Minibinder variants against an HTH lacI-type domain-containing protein

The site on this Eubacteriales protein poses a mixed chemical problem. Its largely helical surface sets alanine, leucine and methionine among arginines, glutamines and acidic residues, so a binder has to cover nonpolar patches while accommodating the polar groups beside them.

Target sequence: MEHRVTIKEIAAEAGVSTGTVHRALYGKKGLSEQTRQQILDLCARRGYRANSAASALKRSALRIAAAFPGPQEENSYFYGSVWHGFRRCMAELDDYNLEVLELPYYPGTERGQAETLNACFEQYGGKIDALLTIGPTEDTARRAVQRYSSAGTPVFFTCDDAEGCGRIACVQADHDMAGRIAAELLSAQLSPGDAVLLCAGDVHTPSHYRMAAGFEAYLRENSVPLTLVRADGYHDKQELALRLRRTLAEDARISGAFSVSARLSVLLADAVAQMGRAGQVRVVASDLFGETVRNMEEGLVQNILYKDPAQQGYLAARLMGDFVLRGIQPPAGVHYVESRVIFKSSLAYYRASGAVCP

Starting binder: GRLADFLARFPDGPDDDEFFTEFVQFMAELIRKLKRRADDDDDDDDTRKRLKKMIDALWDLFDLMFKFHYEYRRKRRRRRDDDDDDDY

Computed backbone of the complex, before any changes:
């Protein structure tokens, strides 16, 4: 059978992406006129036949929206990775006729989410072919998402789920399992009669309370002979820092600690260091970023729970893309990304792979 | 304030941080010992009340020491950074 030149071979010869070749062939924006003519001339010379042109002619460009916290927020390390994973997936779909609306929101709160989603909905008259965002807990943001699903827009979540918003699927970490892993790590490192400090975060945030519940469930179910000291709180960093230091001072038996979020991981490690207990309190931190990496290198943090935010963004974008471009229905519900334990010995691998956000 | 003046006269360098840490650990031990003493059922009510007042005062000092230690260190870092011409 005669070999037909592919769009990938044209793109390689022209030194551009396959999406750029597609844009040249179908009169789309996003390239210079010089580059367009170069590609068209190459296609003519190579006898390229647009195998998927008939499929592309059946609709206008599909408009997909991705809305995550912007990279200027406190959690920029995590959502920066989510954006990277999303963009990596979109690059793999570059030869489709897609209009990708990247909607970073500021502030990186559900209020910012709601404002951004509502503005996008109004700007496009609700003509959005798919939405990917963070599953909201508050009514205002939930209603903003529900506008999309009520208009027939397929909705996908990543990082956090929200039932009752009409979503197709959610991709997130298994927070209960992450909490259980942290408890197992500390159980192996501590002695009977020790106390373990759980920085449990916001009792109203599902990822926080599920990790905390998993941590507690492991200790209970395995009859681990440790005393649990629990510290709730998330939003008031100064008050929490004071309370963590007092807690460490008050109970000298605290020989291990776990924090359910990146913010708490920084506050916890700081408190341990400020009390002169570095290396004496075994710390399991959440999330892989500059501060937790530094704390691990310095011996202040022994283990990091890595929830692979780039994979969460990538897989969610993949499920959405397969749905809107190929009609592939994902399995209903939540799709888990594996949480991994990072030890100091393996840290160089994650630095080299670009997994560490600055 | 008067506490800020005290902290501004605190010795410079790594020994400042080591001394501060040792003093904080000493205060934590003192608080723990007073709490054990205050929980002793053999003491009369007046003694227990006085110990609890001492504990509360020590907690307040404990928190205040961290506040002023950080403000002192921030002011020293600011002075060094001002020699750089840059505010970040």
């Amino acid at each position: 059978m005669e070999h037909r030149v592919t769009i990938k071979e044209i793109a390689a010869e022209a030194g551009v992406s396959t999406g750029t070749v597609h844009r040249a062939l179908y009169g789309k924006k996003g390239l210079s006129e010089q580059t367009r003519q170069q590609i068209l001339d190459l296609c003519a010379r190579r006898g390229y036949r647009a195998n998927s042109a008939a499929s592309a002619l059946k609709r206008s460009a599909l408009r997909i929206a991705a809305a995550f916290p912007g990279p200027q927020e406190e959690n920029s390390y995590f959502y920066g990775s989510v954006w990277h994973g999303f963009r990596r997936c979109m690059a793999e779909l570059d030869d489709y006729n897609l209009e990708v609306l990247e909607l970073p929101y500021y502030p990186g709160t559900e209020r910012g989410q709601a404002e951004t989603l509502n503005a996008c909905f109004e700007q496009y008259g609700g003509k959005i072919d798919a939405l990917l965002t963070i599953g909201p807990t508050e009514d205002t943001a939930r209603r903003a998402v529900q506008r999309y699903s009520s208009a027939g827009t397929p909705v996908f979540f990543t990082c956090d789920d929200a039932e009752g918003c009409g979503r197709i699927a959610c991709v997130q970490a298994d927070h209960d399992m992450a909490g259980r892993i942290a408890a197992e790590l500390l159980s192996a490192q501590l002695s009977p009669g020790d106390a373990v400090l759980l920085c449990a975060g916001d009792v109203h945030t599902p990822s926080h309370y599920r990790m905390a519940a998993g941590f507690e469930a492991y200790l209970r179910e395995n009859s681990v002979p440790l005393t649990l000291v629990r510290a709730d709180g998330y939003h008031d960093k100064q008050e929490l820092a004071l309370r963590l230091r007092r807690t460490l001072a008050e109970d000298a038996r605290i020989s291990g600690a776990f924090s359910v979020s990146a913010r708490l991981s920084v506050l916890l490690a700081d408190a341990v260091a400020q009390m002169g207990r570095a290396g004496q309190v075994r710390v399991v931190a959440s999330d892989l970023f500059g501060e937790t990496v530094r704390n691990m290198e310095e011996g202040l943090v022994q283990n990091i729970l890595y929830k692979d935010p780039a994979q969460q963004g990538y897989l969610a974008a993949r499920l959405m893309g397969d749905f809107v471009l190929r009609g592939i229905q994902p399995p209903a519900g939540v799709h888990y990304v594996e949480s991994r334990v990072i030890f100091k010995s393996s840290l160089a691998y994650y630095r080299a792979s670009g997994a560490v956000c600055p | 304030g008067r506490l800020a003046d005290f902290l501004a006269r605190f010795p410079d360098g790594p020994d400042d941080d080591e001394f501060f840490t040792e003093f904080v650990q000493f205060m934590a031990e003192l608080i723990r010992k007073l709490k054990r003493r205050a929980d002793d059922d053999d003491d009369d009510d007046d003694t227990r009340k006085r110990l609890k007042k001492m504990i509360d005062a020590l907690w307040d000092l404990f928190d205040l020491m961290f506040k002023f230690h950080y403000e002192y260190r921030r002011k020293r870092r600011r002075r060094r950074d001002d020699d750089d011409d840059d505010d970040y």

The binder has 88 residues, and every residue numbered above that belongs to the target. All structures and binding effects here come from computation, not measurement. Each variant is compared with the parent, the best design up to that point.

Variant 1. Asp63→Tyr replaces a helix 3 residue that touches Leu242 and forms a salt bridge with Arg246. The variant ranks far worse, and no reliable binding mode emerges. Tyrosine is bulky and neutral, so the lost charge pairing is a likely cause.

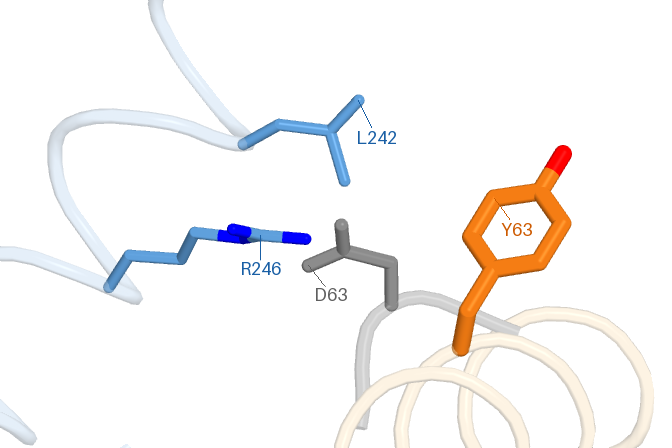
Asp63→Tyr near Leu242 and Arg246, with the variant superposed on the parent's pose; close-ups show the old side chain gray, the new one orange and target residues blue. These views use one predicted model apiece and draw its polar contacts as dashes; only those that persist from model to model count as bonds in the text.

Variant 2. In Arg32→His/Tyr70→Phe, the helix 2 arginine hydrogen-bonds to the Ala249 backbone and lies against Glu250 and Ala252, while Tyr70 in helix 3 has no consistent target contact. The predicted effect is strongly negative, and the binder's placement becomes uncertain. Histidine may be too short to replace arginine, although neither mutation is tested alone.

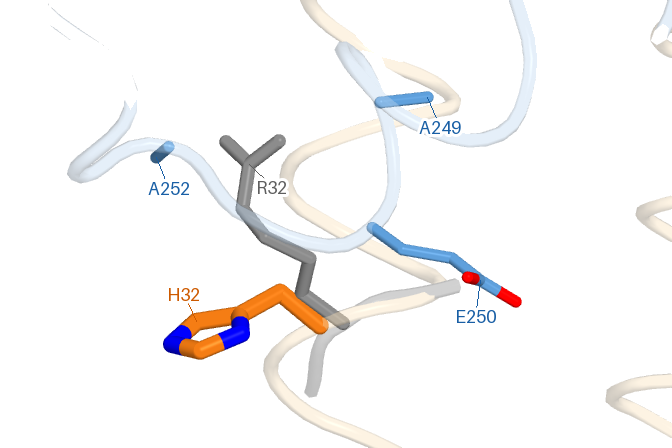
Arg32→His beside Ala249, Glu250 and Ala252.

Variant 3. Val24→Ile/Phe62→Ile alters a helix 2 contact with Met275 and a helix 3 ring that rests on Arg245, Arg246, Ala249 and Met275. The pair comes out far behind in the prediction, without a dependable pose. Isoleucine probably cannot reproduce the ring's broad face, but position 24 may share the blame.

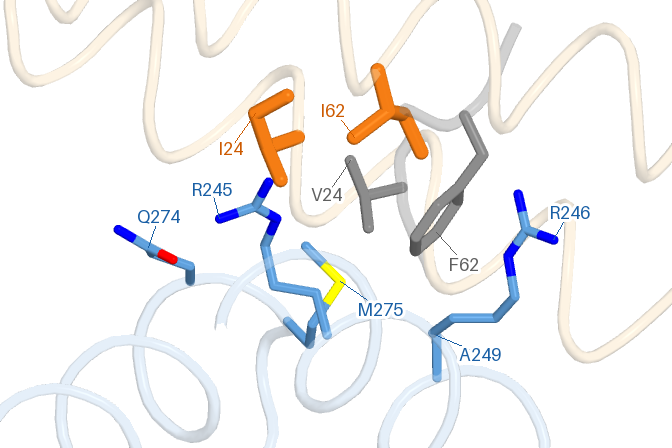
Val24→Ile/Phe62→Ile with Arg245, Arg246, Ala249, Gln274 and Met275.

Variant 4. Phe62→Lys puts a flexible cation in place of that same ring. Predicted affinity falls. The binder adopts a different pose, in which Lys62 hydrogen-bonds to the Ala151 backbone. A positive charge presumably suits neither the nonpolar patch nor its neighboring arginines.

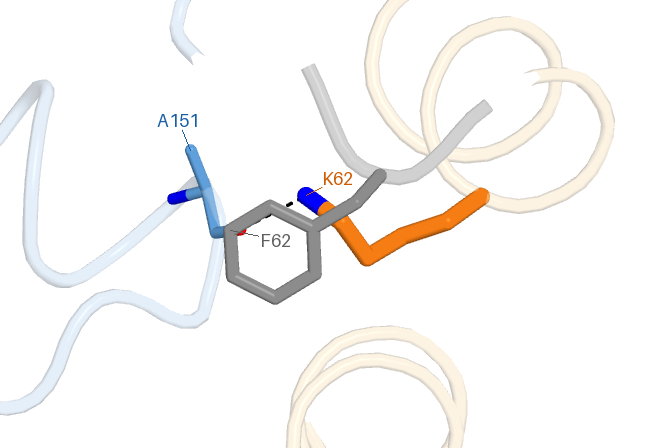
Phe62→Lys and Ala151, with the parent superposed on the variant's pose.

Variant 5. Phe62→His keeps an aromatic ring over the arginines, Ala249 and Met275, but a smaller, more polar one. It is predicted to destabilize the complex severely, and no trustworthy arrangement is found. Aromaticity alone seems insufficient without phenylalanine's size and hydrophobicity.

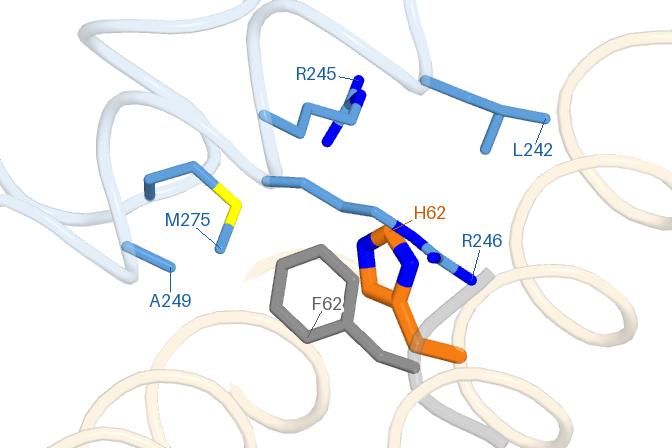
Phe62→His among Leu242, Arg245, Arg246, Ala249 and Met275.

Variant 6. Gln25→His/Phe66→Asp changes a helix 2 amide that hydrogen-bonds to the Met275 and Gly276 backbone, and a helix 3 ring touching Arg245, Gln274 and Met275. This combination ranks much worse and cannot be placed with confidence. Aspartate could in principle pair with Arg245, but lost nonpolar coverage, disrupted hydrogen bonds or both may outweigh that.

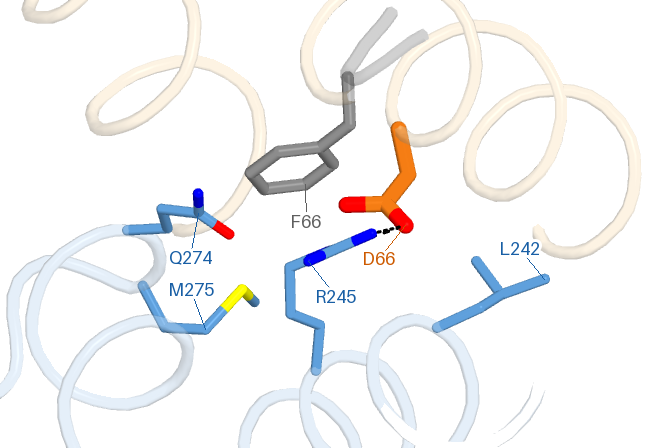
Phe66→Asp near Leu242, Arg245, Gln274 and Met275.

Variant 7. Val24→Met lengthens the side chain facing Met275. The variant comes out ahead in the prediction and becomes the parent. Met24 still meets Met275, but the pose shifts. Phe62 gains Leu242, and Phe66 leaves Gln274 and now covers Gln238, Ala241, Leu242 and Arg245. Gln25 settles against Met275 and Gly276 while losing its hydrogen bond to Met275. A flexible, unbranched chain may let the helices seat better.

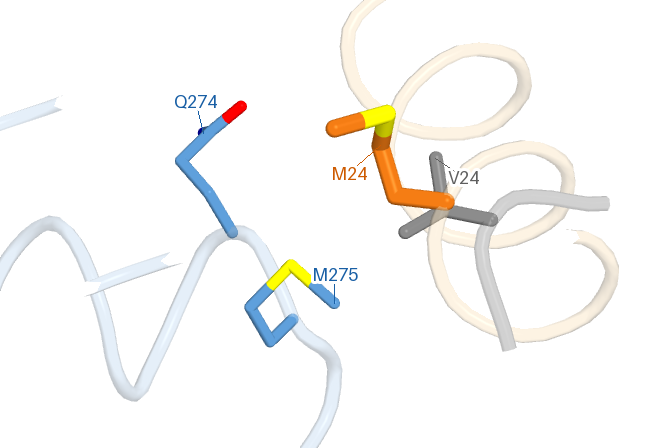
Val24→Met beside Gln274 and Met275.

Variant 8. Met24→Ile/Phe66→Tyr shortens and branches the Met275 contact and adds a hydroxyl to the ring spanning Gln238, Ala241, Leu242 and Arg245. Predicted affinity falls sharply. In a shifted pose, Ile24 retains Met275, Tyr66 misses Gln238, and His69 loses a hydrogen bond to Gln274. Either branching or the hydroxyl could spoil the fit.

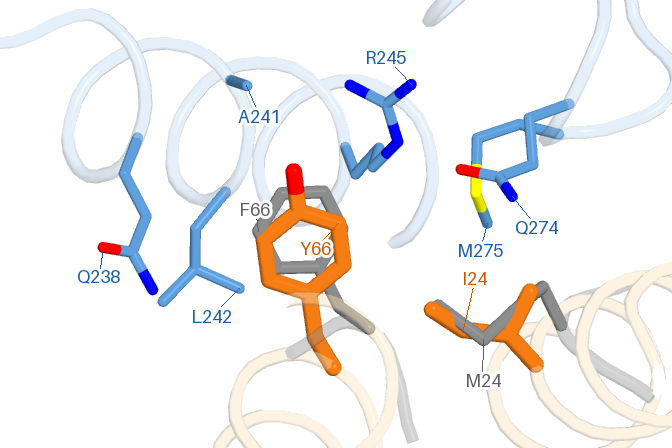
Met24→Ile/Phe66→Tyr with Gln238, Ala241, Leu242, Arg245, Gln274 and Met275.

Variant 9. Thr21→Asn exchanges a helix 2 residue that touches Gln274 and hydrogen-bonds to its backbone. The ranking is essentially unchanged, and the parent stays. Asn21 also hydrogen-bonds to Gln274, and Gln25 picks up that residue's backbone, while the His69–Gln274 bond and the Arg32–Ala252 contact disappear. These exchanges appear to cancel.

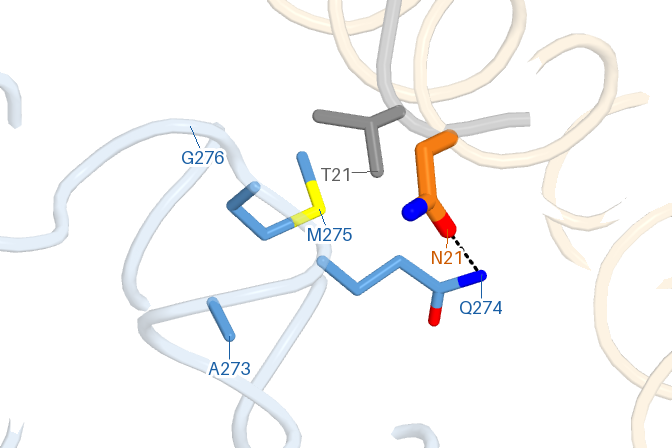
Thr21→Asn near Ala273, Gln274, Met275 and Gly276.

Variant 10. Arg32→Met/Phe66→Trp removes the charged group that bonds to the Ala249 backbone and enlarges the ring over Ala241 and Leu242. The predicted effect is heavily negative, with no credible docking geometry. Methionine's side chain cannot donate the hydrogen bond, and tryptophan may crowd its site; their contributions cannot be separated.

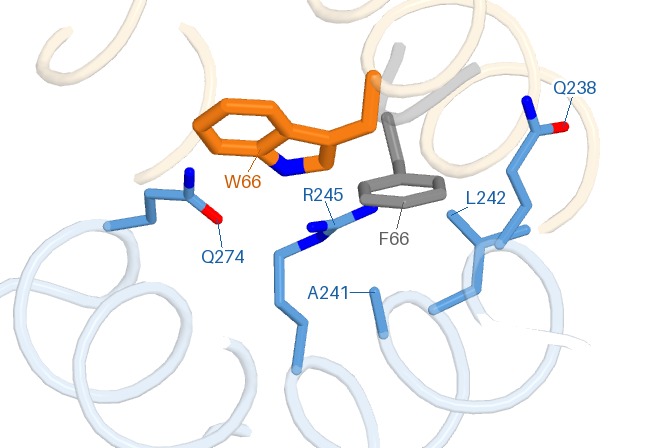
Phe66→Trp among Gln238, Ala241, Leu242, Arg245 and Gln274.

Variant 11. Trp59→Phe shrinks a helix 3 ring lying across Arg246, Ala249 and Glu250. It ranks worse. Phe59 keeps Arg246 and Glu250 but no longer reaches Ala249, and elsewhere Arg73 loses its salt bridge with Asp270. The larger indole probably covers this surface more completely.

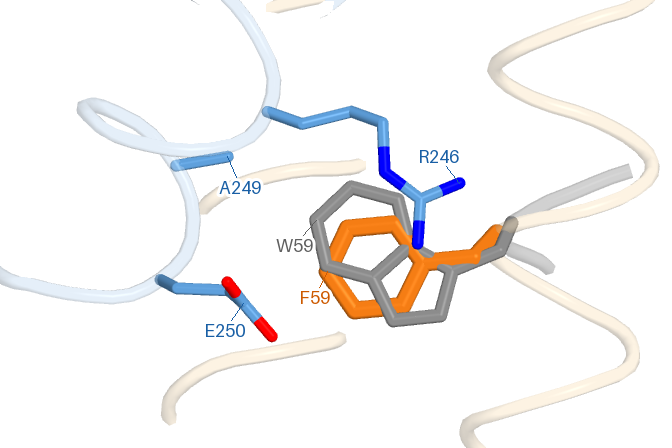
Trp59→Phe against Arg246, Ala249 and Glu250.

Variant 12. Ala28→Val/Phe62→Tyr enlarges both a small helix 2 contact with Ala249 and the ring that now spans Leu242, Arg245, Arg246, Ala249 and Met275. The variant falls far behind in the prediction, and its pose is unresolved. Both residues meet Ala249, so crowding is plausible, as is an unpartnered tyrosine hydroxyl.

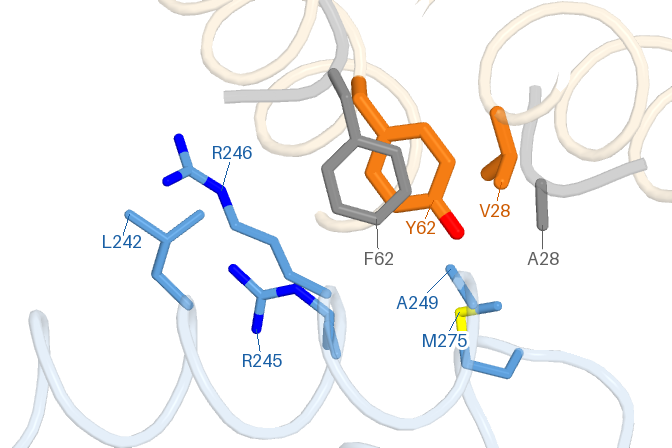
Ala28→Val/Phe62→Tyr with Leu242, Arg245, Arg246, Ala249 and Met275.

Variant 13. Asp12→Lys/Phe20→Tyr reverses the charge of a loop residue without persistent target contacts and adds a hydroxyl to a helix 2 ring that only grazes Gln274. The pair is predicted to stabilize the complex, and both mutations are carried forward. The pose shifts, and Tyr20 lies against Gln274 and hydrogen-bonds to Arg245, while Lys12 stays off the interface. The new bond is an attractive explanation, but no variant isolates it from the charge reversal.

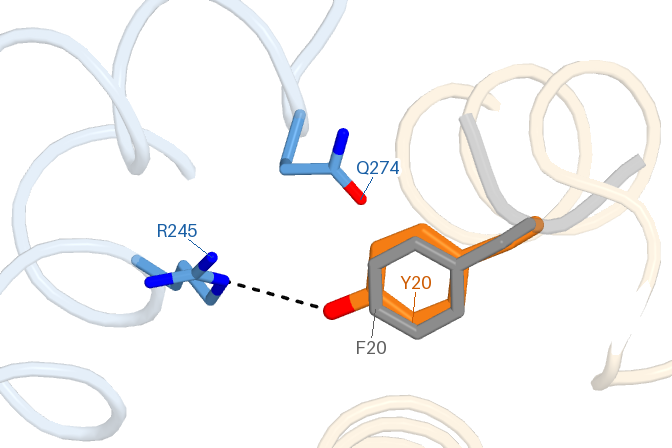
Phe20→Tyr beside Arg245 and Gln274.

Variant 14. Phe66→Ile substitutes a branched aliphatic chain for the ring over Gln238, Ala241, Leu242 and Arg245. Predicted affinity drops steeply. Ile66 holds only Leu242 and Arg245. Although Tyr70 picks up Ala241, Phe62 loses Leu242 and Thr21 loses its bond to Gln274. Hydrophobicity apparently cannot substitute for the ring's reach and flat shape.

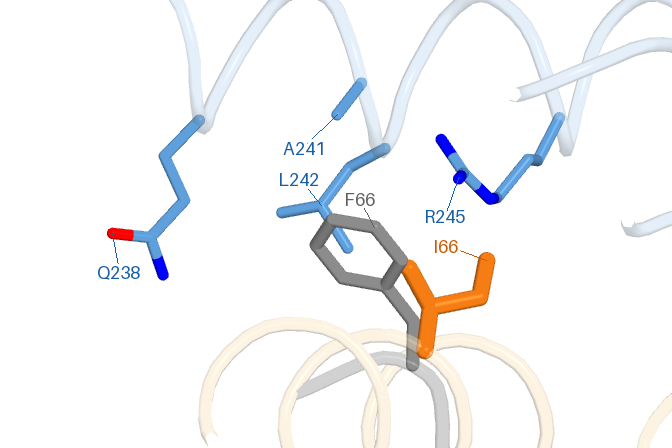
Phe66→Ile near Gln238, Ala241, Leu242 and Arg245.

Variant 15. Ala28→Pro places a cyclic residue within helix 2, opposite Ala249. The predicted effect is negative. Pro28 still touches Ala249, but the pose shifts, breaking the Thr21–Gln274 and Gln25–Gly276 hydrogen bonds as Gln25 switches to Gln274. Proline lacks a backbone NH and may distort the helix that positions these groups.

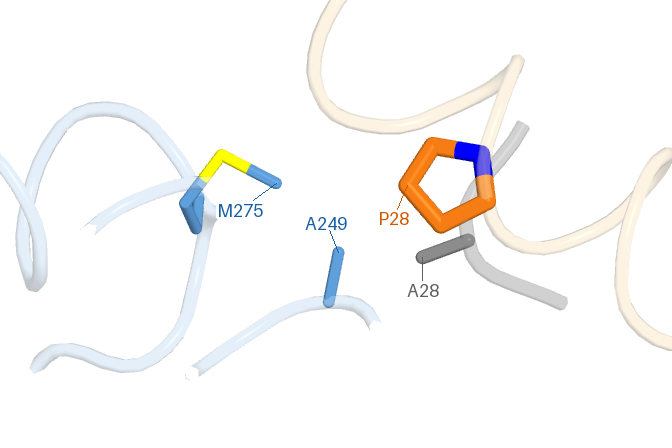
Ala28→Pro with Ala249 and Met275.

Variant 16. Gln25→Leu/Asp63→Tyr removes both the amide that touches Met275 and bonds to the Gly276 backbone, and the carboxylate paired with Arg246. The variant ranks far worse. In a shifted pose, Leu25 only brushes Met275, and Tyr63 keeps Leu242 without the salt bridge. Asp63→Tyr was already costly alone in an earlier parent, so leucine's own effect is unclear.

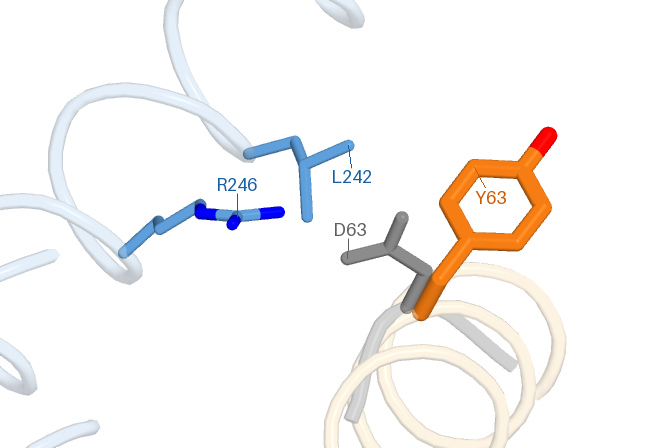
Asp63→Tyr beside Leu242 and Arg246.

The best design overall is variant 13, carrying Asp12→Lys/Phe20→Tyr/Val24→Met. It ranks far better than the start, and its interface is predicted with confidence.

Final binder: GRLADFLARFPKGPDDDEFYTEFMQFMAELIRKLKRRADDDDDDDDTRKRLKKMIDALWDLFDLMFKFHYEYRRKRRRRRDDDDDDDY

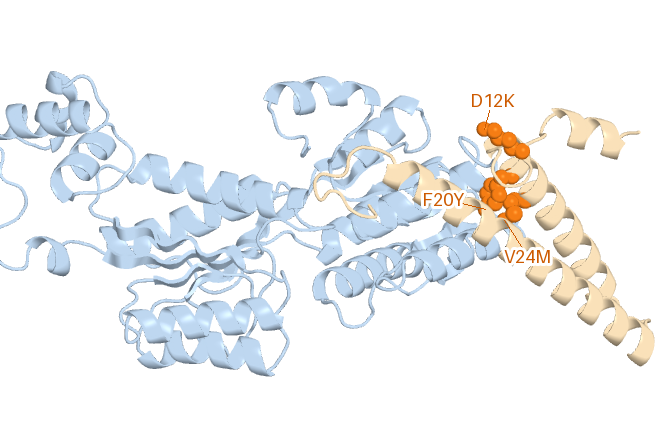
The final complex, with the target pale blue, the binder pale orange and side chains that differ from the start as orange spheres.

The predictions favor a core of large rings on helix 3: Trp59 over Arg246, Ala249 and Glu250, Phe62 between Leu242 and Met275, and Phe66 over Ala241 and Leu242. Beside them, they favor an acid at 63 to pair with Arg246. On helix 2, flexible methionine is preferred to valine at 24, and alanine suits 28.

Around this core, the favored design supplies hydrogen bonds from Tyr20 to Arg245 and from Thr21, Gln25 and Arg32 to the target backbone, with salt bridges from Lys35 to Glu250 and Arg73 to Asp270. Asparagine serves about equally at 21, while support for Tyr20, Gln25 and Arg32 comes only from paired mutations. The predictions argue against shrinking the core rings, putting charged or polar groups at 62, trading Asp63 for a bulky neutral residue, and placing proline at 28.